# Substitutions in a minibinder against a bacterial HEPN domain-containing protein

Target, a bacterial HEPN domain-containing protein: MDREEYERWLAQAKHTLASAERDAEEGDYDWASFKAQQAGEYALKGLLRGLGQAAHGHSLKRLLSVLEGTGVAIPPELLESAQELDIHYVPARYPDAYPEGSPFEFYNAKRAREALEAARRILTWVEDAWRAL

Starting binder: SNYNFKSPEEFLEFMKKFAEEFLKKLVGVEGFTDEDFEEFLKVVKKLKDGKDVKLYLKFILLRKFPGVEDIFDEFDEIDLEVFDKVYKKLKQ

All structures and outcomes described here were computed, and none was confirmed by experiment.

## Trial 1: p.Lys51Asn

Lys51, in binder helix 3, rested against target His15. With asparagine in its place, predicted affinity increased, and the substitution was carried forward. Asn51 kept that contact and added hydrogen bonds to target Gln12 and Thr16, suggesting that a short, neutral amide suited this polar patch.

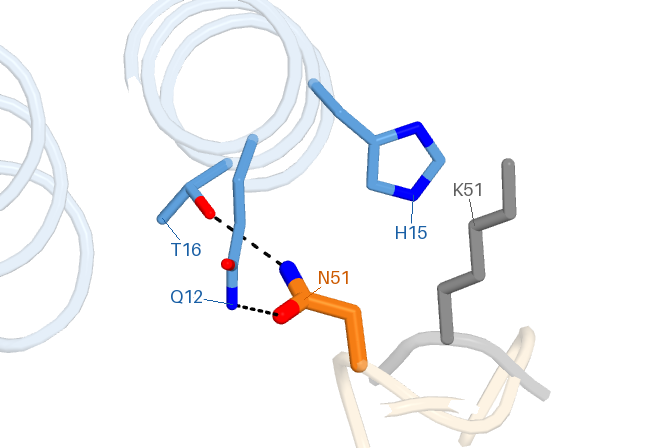
The p.Lys51Asn site, with the old side chain in gray, the new one in orange and target Gln12, His15 and Thr16 in blue. Throughout, dashed lines are the polar contacts of just the one model drawn; a bond that most other predictions lack is treated as absent in the text.

## Trial 2: p.Phe59Tyr and p.Phe75Tyr

Binder Phe59, in helix 3, lay against target Trp31 and Phe34, while the binder's loop residue Phe75 had no stable partner. Predicted affinity rose when both became tyrosine, and both substitutions were kept. Tyr59 retained the aromatic contacts and hydrogen-bonded to target Asp30, which also gained a salt bridge with binder Arg63. Tyr75 met target Arg49. Either substitution could have supplied the benefit.

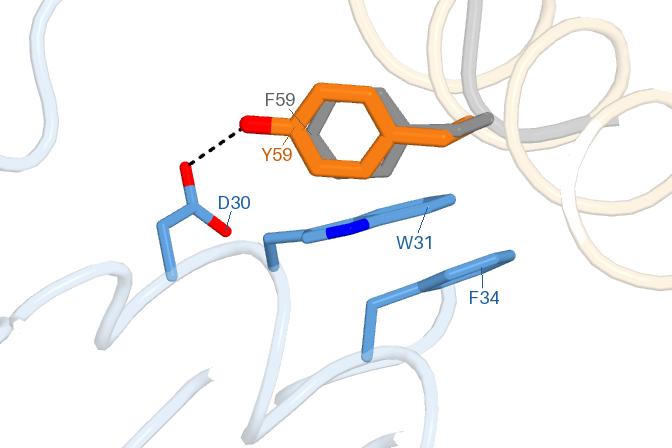
The p.Phe59Tyr site with target Asp30, Trp31 and Phe34.

## Trial 3: p.Asp52Asn

In binder helix 3, Asp52 formed a hydrogen bond with target Ser19 and a salt bridge with target Lys35. Its replacement sharply decreased predicted affinity relative to the best design so far. Asn52 hydrogen-bonded to both partners but could not form the salt bridge, so the negative charge was probably what mattered.

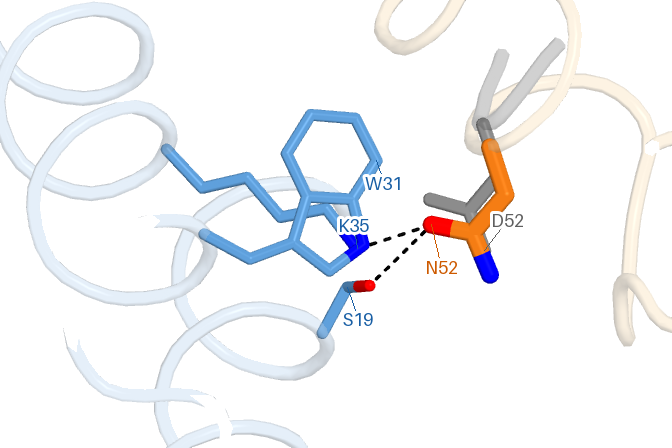
The p.Asp52Asn site with target Ser19, Trp31 and Lys35.

## Trial 4: p.Arg63Asp

Binder Arg63, in helix 3, paired with target Asp30, touched target Pro91 and hydrogen-bonded to the backbone of target His88 and Tyr89. By the model, the aspartate variant was far less likely to bind. It could not be placed reliably on the target. A short acid would presumably miss the backbone bonds and repel Asp30.

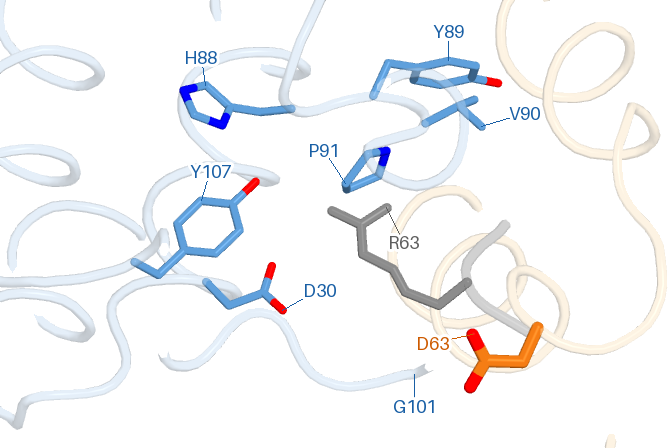
The p.Arg63Asp variant overlaid on the earlier pose, with target Asp30, His88, Tyr89 and Pro91 among the residues drawn.

## Trial 5: p.Tyr56Trp

Tyr56 of binder helix 3 leaned on target Trp31. Predicted affinity fell with tryptophan. The larger ring kept the same partner, but the salt bridge from binder Glu74 to target Arg49 disappeared as others formed elsewhere. The contacts offered no clear explanation.

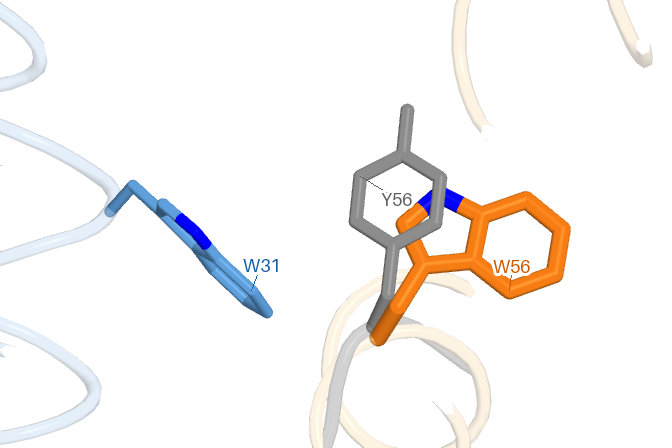
The p.Tyr56Trp site beside target Trp31.

## Trial 6: p.Leu62Pro

Binder Leu62, in helix 3, sat against the rings of target Phe34 and Tyr89. Proline caused a large decrease in predicted affinity, and no dependable binding pose emerged. Loss of leucine's hydrophobic surface was a likely cause, perhaps compounded by proline's tendency to break helices.

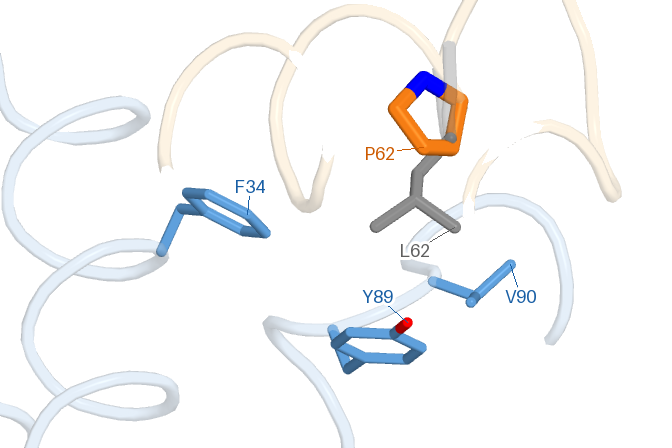
The p.Leu62Pro variant overlaid on the earlier pose, with target Phe34, Tyr89 and Val90.

## Trial 7: p.Asn51Asp

Binder Asn51 hydrogen-bonded to target Gln12 and Thr16 and touched target His15. Exchanging the amide for an acid made the design less likely to bind, by the model. Asp51 only grazed Gln12 and His15. Because the two side chains are similar in size, the patch appeared to prefer a neutral group able to donate hydrogen bonds.

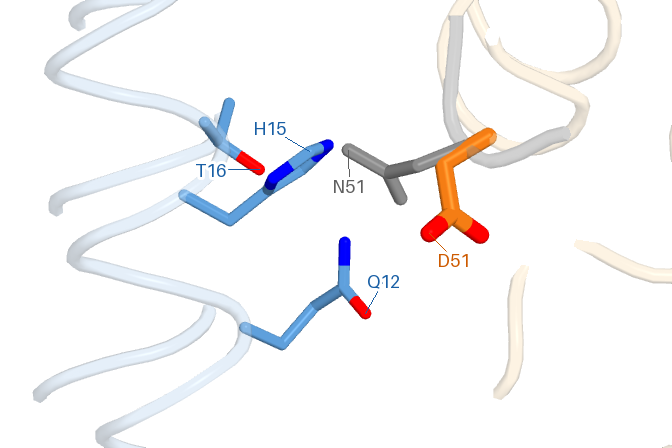
The p.Asn51Asp site with target Gln12, His15 and Thr16.

## Trial 8: p.Phe72Lys

Phe72, in binder helix 4, lay against target His58 and hydrogen-bonded to it through the binder backbone. Predicted affinity decreased with lysine. The binder shifted, and Lys72 found no lasting partner, suggesting that the ring had helped to seat helix 4.

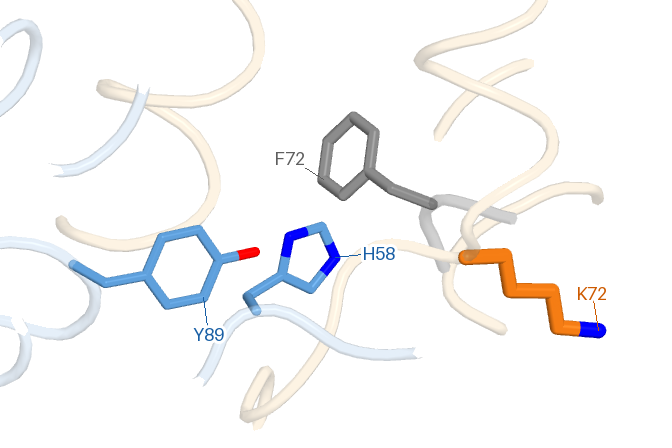
The p.Phe72Lys site with target His58 and Tyr89.

## Trial 9: p.Tyr59Glu

Binder Tyr59 hydrogen-bonded to target Asp30 and lay against target Trp31 and Phe34. With glutamate, predicted affinity fell steeply. Glu59 still reached the aromatic residues but lost Asp30. It probably covered the rings less well while bringing a negative charge near an acidic residue.

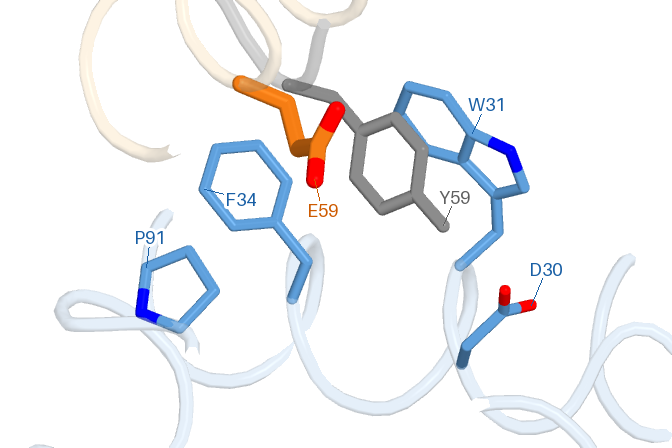
The p.Tyr59Glu site with target Asp30, Trp31, Phe34 and Pro91.

## Trial 10: p.Asp76Glu

Asp76, in a binder loop, hydrogen-bonded to target Tyr42 and sat near the like charge of target Glu41. Lengthening this acid decreased predicted affinity. Glu76 kept the same contacts, so these did not explain the result. Farther away, binder Arg63 lost its bonds to target Asp30 and Tyr89, which may have contributed.

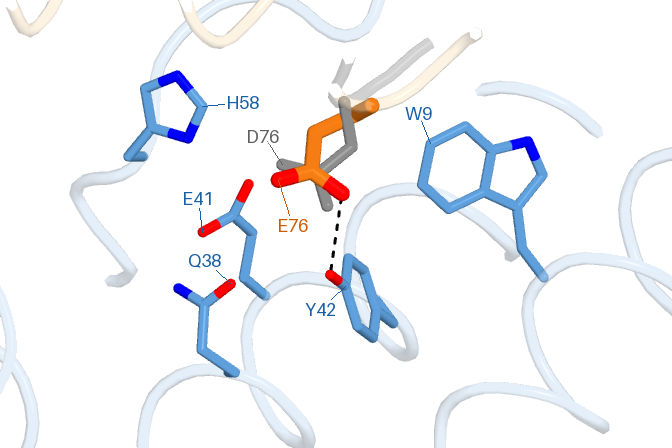
The p.Asp76Glu site with target Trp9, Gln38, Glu41, Tyr42 and His58.

## Trial 11: p.Phe72Ser

Binder Phe72, the helix 4 neighbor of target His58, was next changed to serine. The model rated this variant much less likely to bind. Ser72 hydrogen-bonded to His58, but the binder moved and its Glu74 lost contact with target Arg49 and His56. As with lysine, a polar side chain seemed unable to replace the ring's nonpolar bulk.

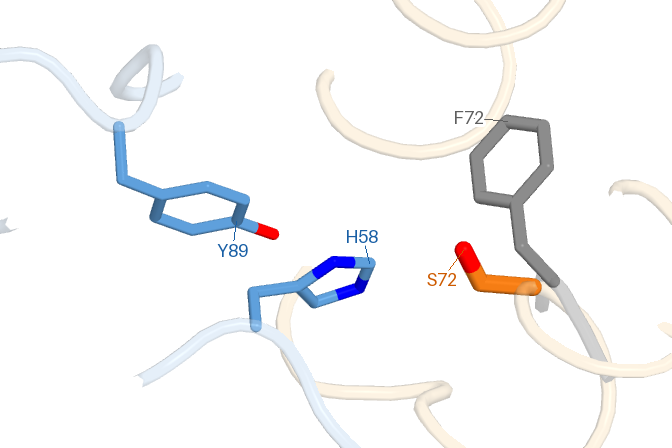
The p.Phe72Ser site with target His58 and Tyr89.

## Trial 12: p.Glu74Trp

In binder helix 4, Glu74 formed a salt bridge with target Arg49 and a hydrogen bond with target His56. Predicted affinity fell on substitution. Trp74 made no persistent contact, the pose changed, and binder Arg63 lost its bonds to the target backbone. A bulky, uncharged ring was apparently a poor match for this polar site.

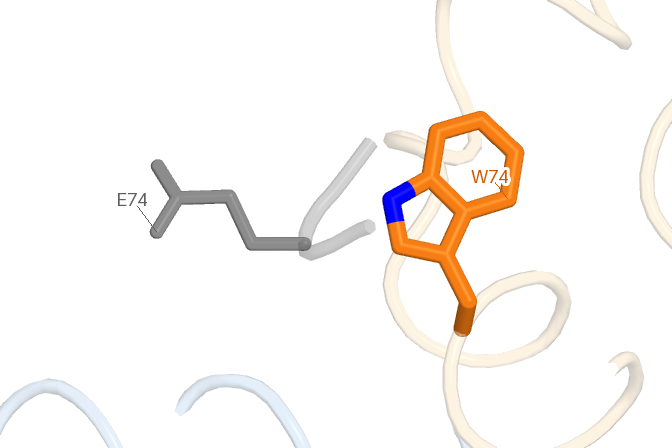
The p.Glu74Trp site, with the earlier binder overlaid on the new pose.

## Trial 13: p.Glu69Gln and p.Glu74Trp

Binder Glu69, also in helix 4, touched target Val90 and paired with target Arg93, while binder Glu74 engaged target Arg49 and His56. Replacing both decreased predicted affinity. Gln69 lay against target Tyr89 and bonded through its backbone to that residue and target His58, whereas Trp74 again lacked a partner. Tryptophan alone had been unfavorable and could account for the result, leaving glutamine's effect uncertain.

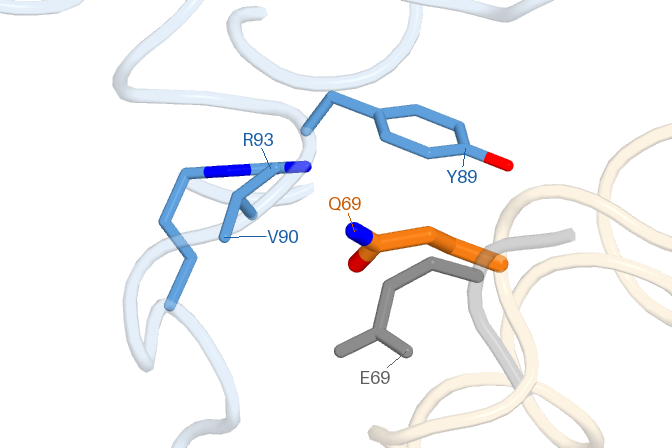
The p.Glu69Gln site with target Tyr89, Val90 and Arg93.

## Trial 14: p.Tyr75Trp

The binder's loop residue Tyr75 rested on target Arg49. With tryptophan there, binding was less likely, by the model. Trp75 held no stable contact, and in the altered pose binder Leu55 parted from target Trp31. The larger ring may have fitted poorly beside Arg49.

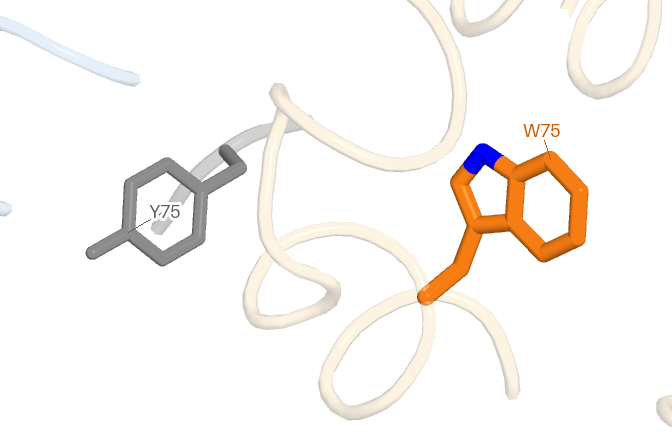
The p.Tyr75Trp site, with the earlier binder overlaid on the new pose.

## Trial 15: p.Ile78Leu

Ile78, in a binder loop, had no consistent contact with the target. Predicted affinity rose with leucine, and this variant became the best design so far. Leu78 also stayed off the target, but binder Asp73 gained a backbone-to-backbone hydrogen bond with target Gly57, amid other gains and losses. The benefit was probably indirect, perhaps through a change in loop shape.

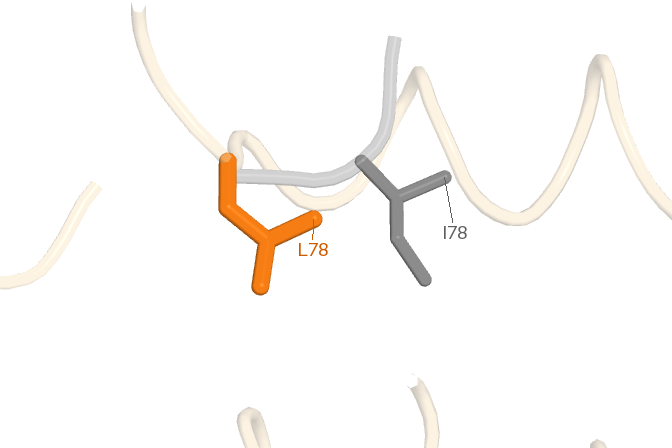
The p.Ile78Leu site, with the earlier binder overlaid on the new pose.

## Trial 16: p.Leu62Lys

In the best design so far, binder Leu62 still contacted target Phe34 and Tyr89. Lysine brought a steep fall in predicted affinity. Lys62 held neither ring, and the binder was displaced. Together with the proline result, this pointed to a need for hydrophobic packing at this position.

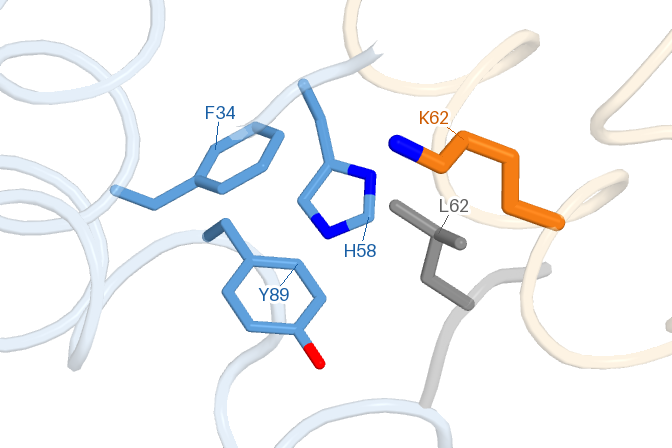
The p.Leu62Lys site with target Phe34, His58 and Tyr89.

## Trial 17: p.Asp52Thr and p.Lys58Phe

Binder Asp52 bonded to target Ser19 and Lys35 and touched target Trp31. Along the same helix, binder Lys58 lay across target Phe34 and Tyr89 and hydrogen-bonded to target Gln38. The double substitution greatly decreased predicted affinity. Thr52 only brushed Trp31 and Lys35, while Phe58 touched lysine's former partners and target His58 but made no hydrogen bond. Loss of the Asp52 charge was a plausible cause, as in trial 3, although neither substitution was tested alone.

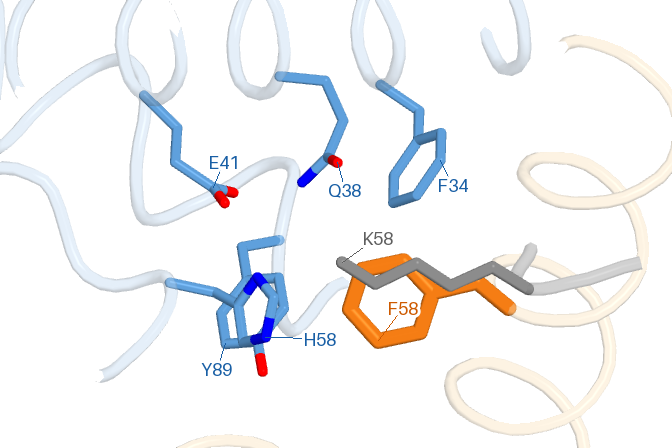
The p.Lys58Phe site with target Phe34, Gln38, Glu41, His58 and Tyr89.

## Trial 18: p.Leu55Trp

Leu55, in binder helix 3, nestled among target Trp31, Lys35 and Gln38. By the model, tryptophan made the design far less likely to bind. The variant had no reliable placement on the target, possibly because the indole ring was too large for the space that leucine filled.

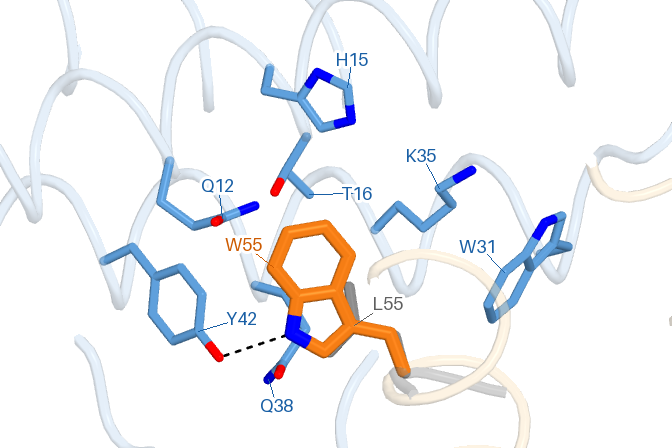
The p.Leu55Trp site with nearby target residues, including Trp31, Lys35 and Gln38.

## Trial 19: p.Glu74Tyr

In the best design so far, binder Glu74 made only glancing contact with target His56. Predicted affinity fell sharply with tyrosine. Tyr74 found no stable partner, the pose moved, and binder Arg63 and Asp73 lost hydrogen bonds to the target backbone. As with tryptophan, an aromatic residue here seemed to disturb other parts of the interface, but the local contacts did not explain so large an effect.

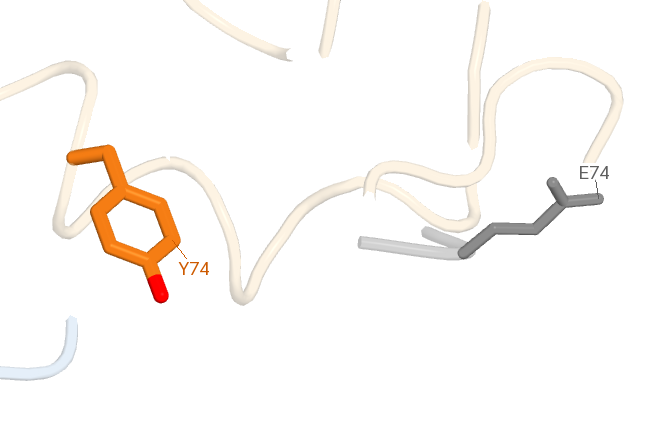
The p.Glu74Tyr site, with the earlier binder overlaid on the new pose.

## Final design: p.Lys51Asn, p.Phe59Tyr, p.Phe75Tyr and p.Ile78Leu

The best design overall came from trial 15 and included the substitutions kept from trials 1 and 2. Its predicted affinity was far higher than that of the starting binder, and its interface was modelled with confidence.

Final binder: SNYNFKSPEEFLEFMKKFAEEFLKKLVGVEGFTDEDFEEFLKVVKKLKDGNDVKLYLKYILLRKFPGVEDIFDEYDELDLEVFDKVYKKLKQ

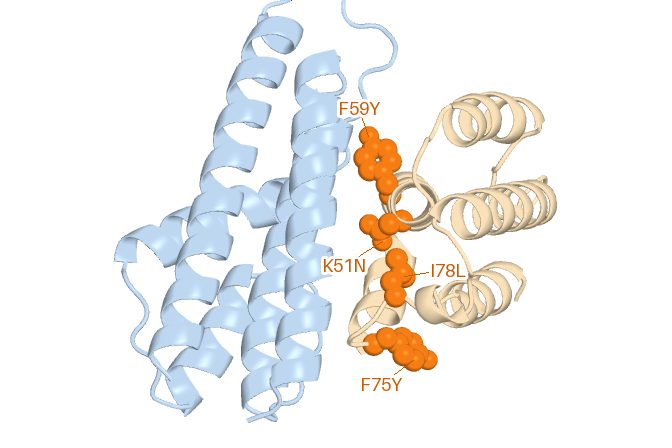
The final complex, with the target in pale blue, the binder in pale orange and side chains that differ from the start as orange spheres.

The predictions favored an interface carried mainly by binder helix 3, with nonpolar surfaces covering target Trp31, Phe34 and Tyr89. The preferred binder residues there were leucine at 55 and 62 and tyrosine at 56 and 59, although Tyr59 was introduced only together with Tyr75. Around this core, the model favored a neutral amide at binder position 51 for target Gln12, an acid at 52 for target Lys35, and arginine at 63 for the backbone of target His88 and Tyr89. Binder Lys58 combined packing with a hydrogen bond to target Gln38.

Acidic binder residues extended the final interface: Glu69 and Asp73 bonded to target His58, Asp76 to target Arg49, and Glu77 to target Arg8. Binder Phe72, Glu74, Tyr75 and Leu78 were also preferred despite having little direct contact in the final complex, possibly because they helped to set the pose.

In the binder, the predictions disfavored removing the charge at 52, placing an acid at 51, 59 or 63, and lengthening the acid at 76. They also weighed against proline or lysine at 62, polar residues at 72, aromatic residues at 74, and tryptophan at 55, 56 or 75.